Nanobody design against a Streptosporangiaceae anti-sigma factor antagonist

The site on this anti-sigma factor antagonist is a largely helical surface where leucines lie among polar and charged residues. The chemical problem is to cover the nonpolar side chains without burying polar groups that lack a partner. Effects on binding are judged from computed models of the complex, so neither structures nor outcomes are measured.

Target: MTMLSLTTTDHPAVTVITLDGEIDVLTADHLRQSIDQALARGRSRLVIDAAGLGFCDSGGLHTLIAGQRRATSAGGWLHLAHAHGYLQRLLELTQLIELFPRDPQLERLLRR

Starting nanobody: EVQLVESGGGLVQAGGSLRLSCVASGITLGGSINAWYRQPPGNERDWVATIFGDVLVYADSVKGRFTVSRDNAKNTLYLQMNSLEPEDTATYYCWDVFGDIWGQGTLVTVSS

This is the structural model for those sequences.
């Protein structure tokens, strides 16, 4: 059985939502809700950690892009960390990766 | 049989316009990521534009002049090219990213 687990961690400078599992039509709403909840708390600098993400369909990608738009509208940003495999190559070839810019100081603050 | 077929290329004077079409059969474009690439004579394929739902992204060299669109009912991807320059001379290819299928290309020649 494939699931999506989300863990949200508020660091002083950023909020990290860590993904484990798969994003599809059934689980994408959980990601949207986690992003919405972080924004409602005034956390507009978001990192989506995709190291444990095994699959992401078009609905999942739409959710990430919508989250990025909302974070930017709130004065922050949304970064997609540790995208890998087919998803990373797909985002690079389509230039959609440019929608998720990396903060140069992020690694220093996160110590991952 | 799955295929993408481009059309609409031809010879056009600088400053002119062309609309390219990419008709898909055996695969549905709606819900996928679609892109246009071009290959100038003697060069590698370069990314031109990507469409994913309502997300549209363009190479800097074509922003403001080219518009990508998709008609899901006709299963057809379009590239409207305005204010054409000689540097736009290339074979233009459409790509359905999730299906990993390319068209055969259509040649656009822009004369001075």
């Amino acid at each position: 059985m494939t699931m999506l687990s989300l863990t949200t961690t508020d660091h002083p400078a950023v909020t990290v939502i860590t993904l484990d599992g798969e994003i599809d039509v059934l689980t994408a709403d959980h990601l949207r809700q986690s992003i919405d909840q972080a924004l409602a708390r005034g956390r507009s600098r978001l990192v989506i950690d995709a190291a444990g993400l095994g699959f992401c369909d078009s609905g999942g990608l739409h959710t990430l892009i919508a989250g990025q738009r909302r974070a930017t509208s709130a004065g922050g940003w949304l970064h997609l960390a540790h995208a890998h495999g087919y998803l990373q190559r797909l985002l690079e070839l389509t230039q959609l990766i440019e929608l998720f810019p990396r903060d140069p100081q992020l690694e220093r603050l996160l110590r991952r | 049989e799955v295929q993408l077929v481009e059309s609409g290329g031809g010879l056009v004077q600088a400053g002119g316009s062309l609309r390219l079409s990419c008709v898909a059969s055996g695969i549905t474009l709606g819900g996928s990521i679609n892109a246009w690439y071009r290959q100038p004579p003697g060069n590698e394929r370069d990314w031109v534009a990507t469409i994913f739902g309502d997300v549209l992204v363009y190479a800097d060299s074509v922003k403001g002049r080219f518009t990508v669109s998709r008609d899901n009912a006709k299963n057809t991807l379009y590239l409207q090219m305005n204010s054409l320059e000689p540097e736009d001379t290339a074979t233009y290819y459409c790509w359905d990213v999730f299906g990993d299928i390319w068209g055969q290309g259509t040649l656009v020649t822009v004369s001075s």

Numbering runs sequentially along each chain, without an antibody scheme. Every substitution is in the binder, and each trial is compared with the working design, the best so far.

Trial 1 makes W95Y in CDR3, where the tryptophan rests against target Leu93. Placed in the starting design, it shifts predicted binding very unfavorably. No reliable pose emerges, possibly because the smaller ring covers the leucine less well.

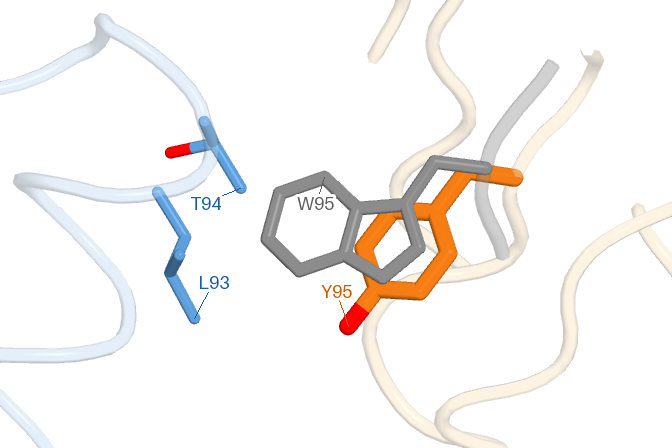
W95Y near target Leu93 and Thr94, with the old side chain gray, the new one orange and target residues blue. These views use one predicted model apiece and draw its polar contacts as dashes; only those that persist from model to model count as bonds in the text.

Trial 2 makes F98M in CDR3, replacing a ring that contacts target Ser58 and Leu90. The computed effect on binding is favorable, and the substitution enters the working design. Methionine lies against target Asp57 and Ser58, and its flexibility may help it settle along this polar edge.

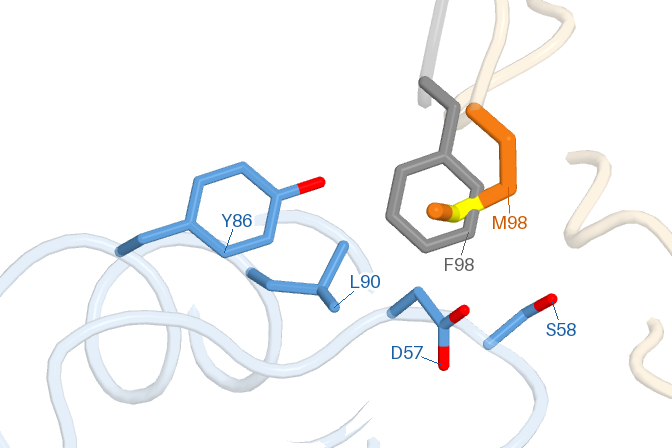
F98M with target Asp57, Ser58, Tyr86 and Leu90.

Trial 3 makes T50R in CDR2. The threonine hydrogen-bonds to the backbone of target Thr94 and contacts both that residue and Leu96. Following the substitution, the target is predicted to be bound far worse. The model cannot place the binder with confidence; a long, charged side chain probably does not fit where threonine makes its short-range bond.

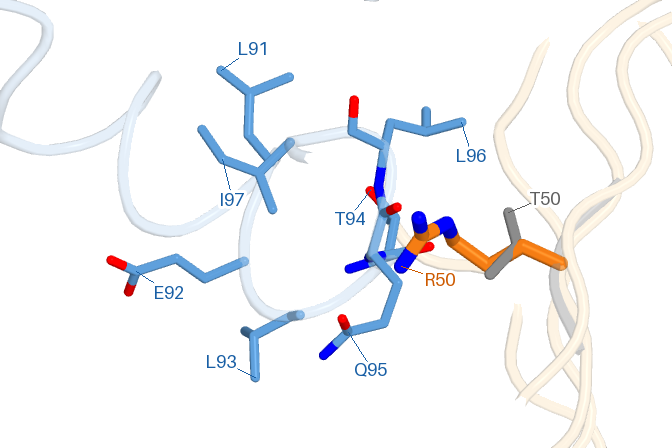
T50R laid onto the earlier pose, near target Leu93, Thr94, Gln95 and Leu96.

Trial 4 makes F52Y in CDR2, whose phenylalanine sits against target Ser58, Leu61, His62, Ile65 and Leu96. This shifts predicted binding sharply for the worse. The pose becomes uncertain, suggesting that the added hydroxyl lacks room or a partner.

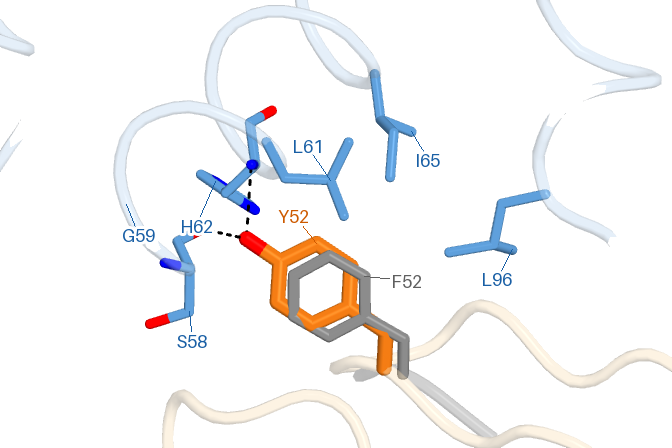
F52Y with target Ser58, Leu61, His62, Ile65 and Leu96.

Trial 5 makes I33Y in CDR1, where isoleucine meets target Leu90, Thr94 and Leu96. The computed verdict on binding is strongly unfavorable. No dependable pose results, and the phenolic ring may be too bulky for the space.

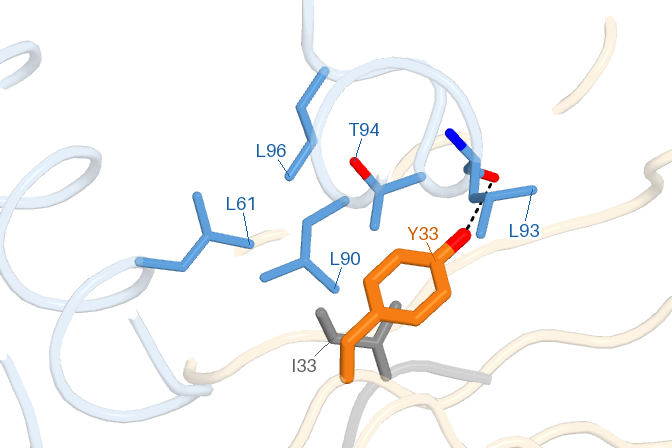
I33Y with target Leu61, Leu90, Thr94 and Leu96.

Trial 6 combines I33F, T50H, F52H and V57E. The first three replace the residues just described, while binder Val57 only grazes target Thr94, Gln95 and Leu96. The variant is expected to bind far worse than the working design. Its placement is unresolved. Extra bulk and polarity could both matter, but no single substitution can be blamed.

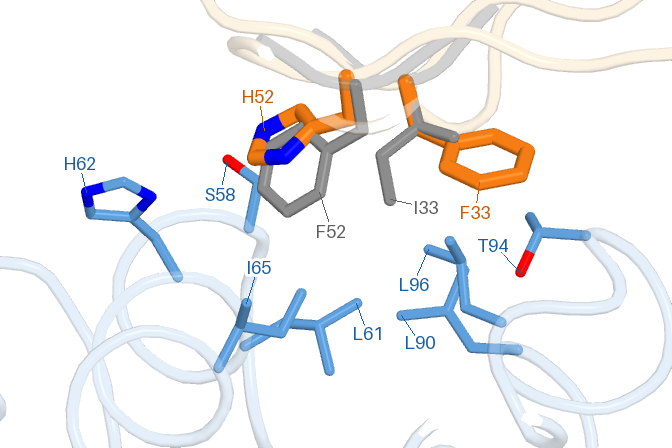
F52H and I33F laid onto the earlier pose, near target Leu61, His62, Ile65, Leu90 and Leu96.

Trial 7 makes I33M, again replacing the isoleucine against target Leu90, Thr94 and Leu96. It moves predicted binding steeply downward. There is no trustworthy pose. Methionine is also nonpolar, so its longer, unbranched shape is the likelier problem.

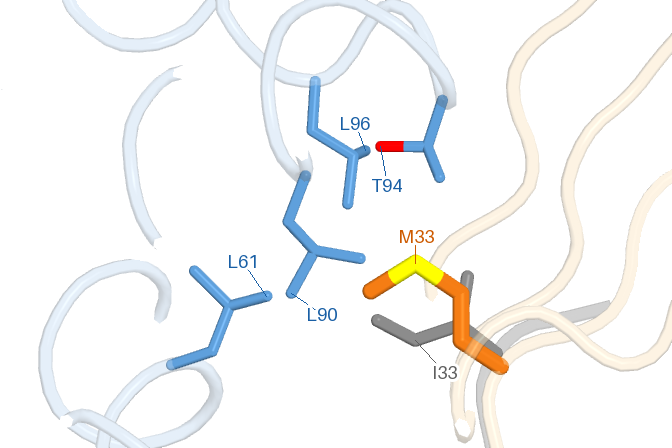
I33M with target Leu61, Leu90, Thr94 and Leu96.

Trial 8 makes I33L at that same patch. Its effect on modelled binding is favorable, and it joins the working design. Leucine keeps the same partners, while binder Trp47 gains contact with target Thr94, and binder Met98 with target Leu90. Moving the branch outward by one carbon may let the neighboring residues seat more closely.

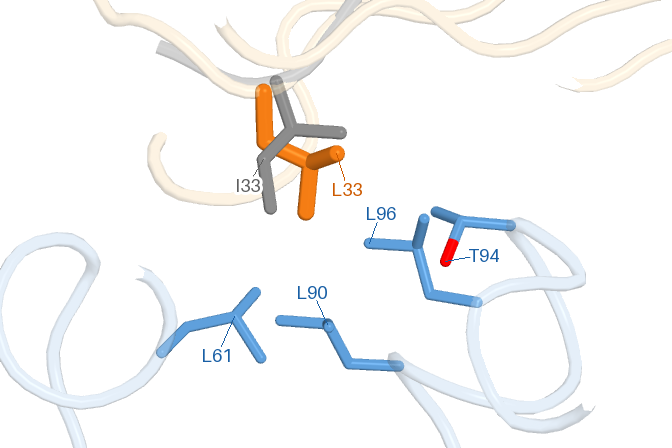
I33L with target Leu61, Leu90, Thr94 and Leu96.

Trial 9 combines L33F, T50N, V55L and V57L. Binder Leu33 and Thr50 meet the target around Thr94 and Leu96, binder Val55 touches target Ile65, and binder Val57 brushes target Gln95 and Leu96. Afterward, the target is predicted to be bound much more weakly. No clear pose forms. Crowding at position 33 or loss of the threonine's bond is plausible, but the effects cannot be separated.

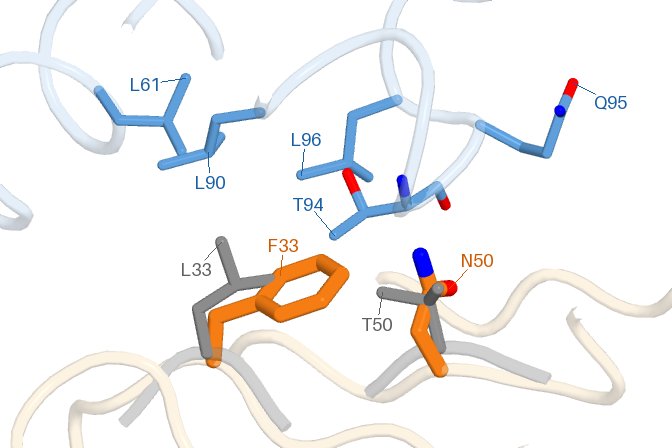
L33F and T50N laid onto the earlier pose, near target Leu90, Thr94, Gln95 and Leu96.

Trial 10 makes F52R, removing the ring that now lies against target Ser58, Leu61, His62 and Ile65. The predicted shift in binding is large and unfavorable. The binder has no settled position, probably because a charged group is costly to bury beside leucine and isoleucine.

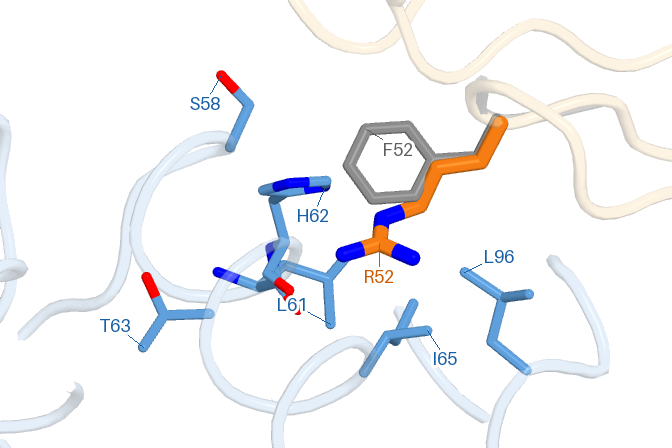
F52R laid onto the earlier pose, near target Ser58, Leu61, His62 and Ile65.

Trial 11 makes F52H alone, at the same target residues. The computed effect on binding is strongly unfavorable. The pose is unreliable even though histidine keeps a flat ring, which suggests that the ring must also be nonpolar.

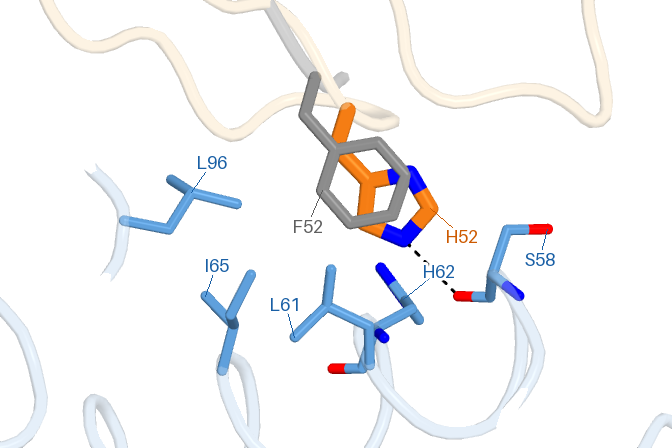
F52H with target Ser58, Leu61, His62, Ile65 and Leu96.

Trial 12 makes M98E, where methionine contacts target Ser58 and Leu90. The variant is expected to bind far worse than the working design. Glutamate hydrogen-bonds to target Ser58 and binder Trp47 to the backbone of target Thr94, but binder residues 97 and 98 both lose target Leu90. The new bonds apparently do not repay the lost nonpolar contact, and nearby target Asp57 may repel the carboxylate.

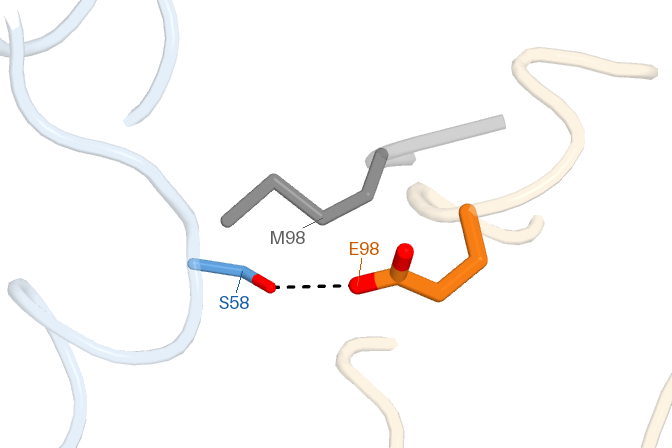
M98E near target Ser58, with the old binder laid onto the new pose.

Trial 13 combines L33I, D54Y, V55I and V57I. Binder Asp54 forms a salt bridge with target Arg69, while the other three positions touch the target as in trial 9. Together they shift predicted binding very unfavorably. No credible pose remains. Losing the salt bridge and undoing I33L may both contribute, though this trial isolates neither.

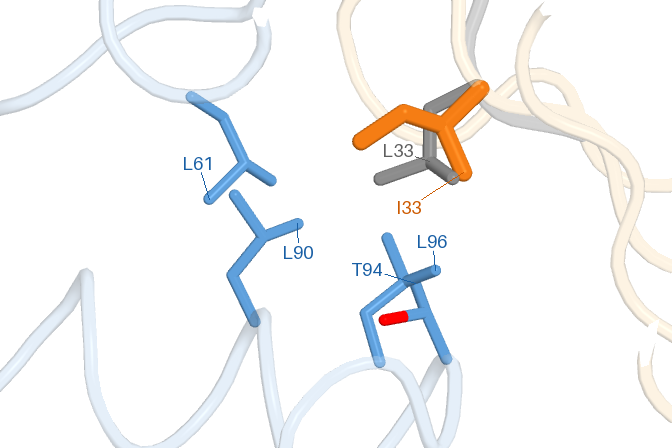
L33I with target Leu61, Leu90, Thr94 and Leu96.

Trial 14 makes G99R in CDR3, where glycine has no consistent target contact. The computed effect on binding is favorable, and the working design takes it up. Arginine has no consistent partner either, so contacts do not explain the gain.

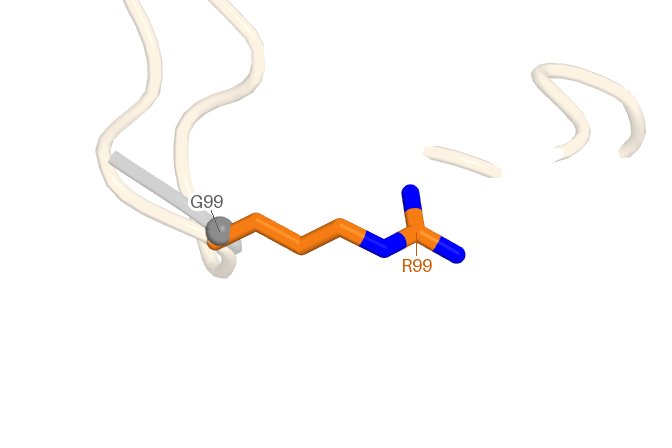
G99R, with no target residue close enough to be drawn.

Trial 15 combines G30E, L56T, V57L and M98F. Binder Gly30 and Leu56 have no regular target contact, and binder Val57 skims target Gln95 and Leu96. Binder Met98 now meets target Asp57, Ser58, Leu61 and Leu90. Following these substitutions, the target is predicted to be bound better, and all four are carried forward.

Binder Leu57 sits properly against target Gln95 and Leu96, while binder Glu30 and Thr56 still have no lasting contact. Binder Phe98 keeps the methionine's partners and adds target Tyr86, with a backbone hydrogen bond to it. Fuller nonpolar coverage may explain the gain, but no substitution can take sole credit. Since methionine outperforms phenylalanine in trial 2, either the preference depends on context or the other changes outweigh it.

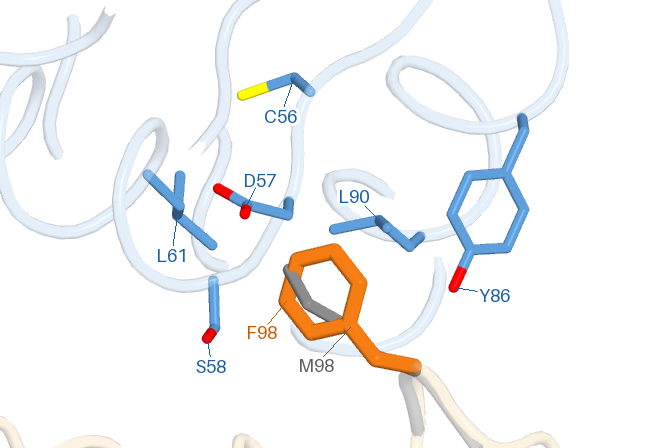
M98F with target Asp57, Ser58, Leu61, Tyr86 and Leu90.

Trial 16 makes F52Y in this updated background, where the ring still contacts target Ser58, Leu61, His62 and Ile65. It shifts predicted binding far in the unfavorable direction. The pose is again uncertain, consistent with a hydroxyl that this spot cannot accommodate.

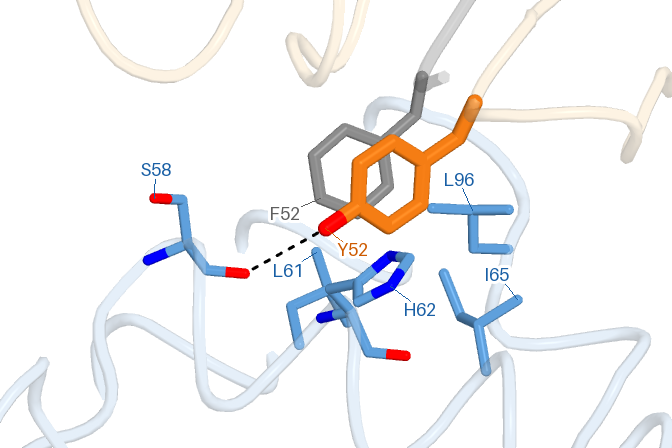
F52Y with target Ser58, Leu61, His62, Ile65 and Leu96.

The best design is the one from trial 15, which has a confidently modelled interface and far better predicted binding than the start. It carries G30E, I33L, L56T, V57L and G99R, with position 98 back at phenylalanine.

Final nanobody: EVQLVESGGGLVQAGGSLRLSCVASGITLEGSLNAWYRQPPGNERDWVATIFGDVTLYADSVKGRFTVSRDNAKNTLYLQMNSLEPEDTATYYCWDVFRDIWGQGTLVTVSS

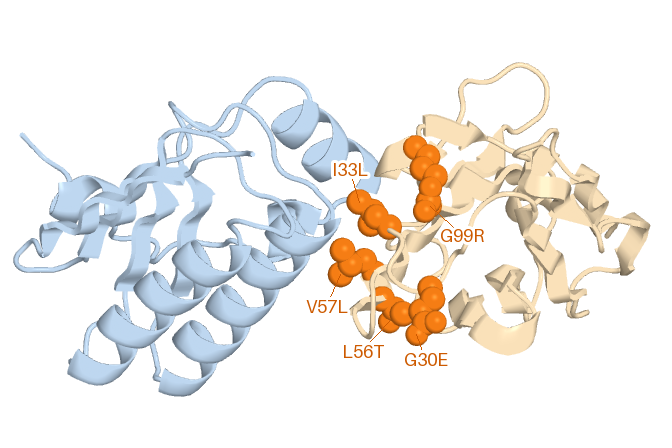
The final complex, with the target pale blue, the binder pale orange and side chains that differ from the start as orange spheres.

The predictions favor closely fitted nonpolar side chains on this target. Binder position 52 suits phenylalanine against target Leu61, His62 and Ile65, and position 33 suits a compact, branched residue, preferably leucine, against target Thr94 and Leu96. Binder Trp95 covers target Leu93, and position 98 takes methionine or phenylalanine between target Ser58 and Leu90. Leucine at 57 and arginine at 99 are also in the best design, though the first is never tested alone and the second is unexplained.

A few polar contacts persist. Binder Thr50 bonds to the backbone of target Thr94, binder Tyr37 bonds to that of target Leu93, and binder Asp54 pairs with target Arg69; of these, only Thr50 is tested singly. The predictions argue against polar or charged replacements at 52, tyrosine or methionine at 33, arginine at 50, tyrosine at 95 and glutamate at 98, even when the glutamate adds a hydrogen bond.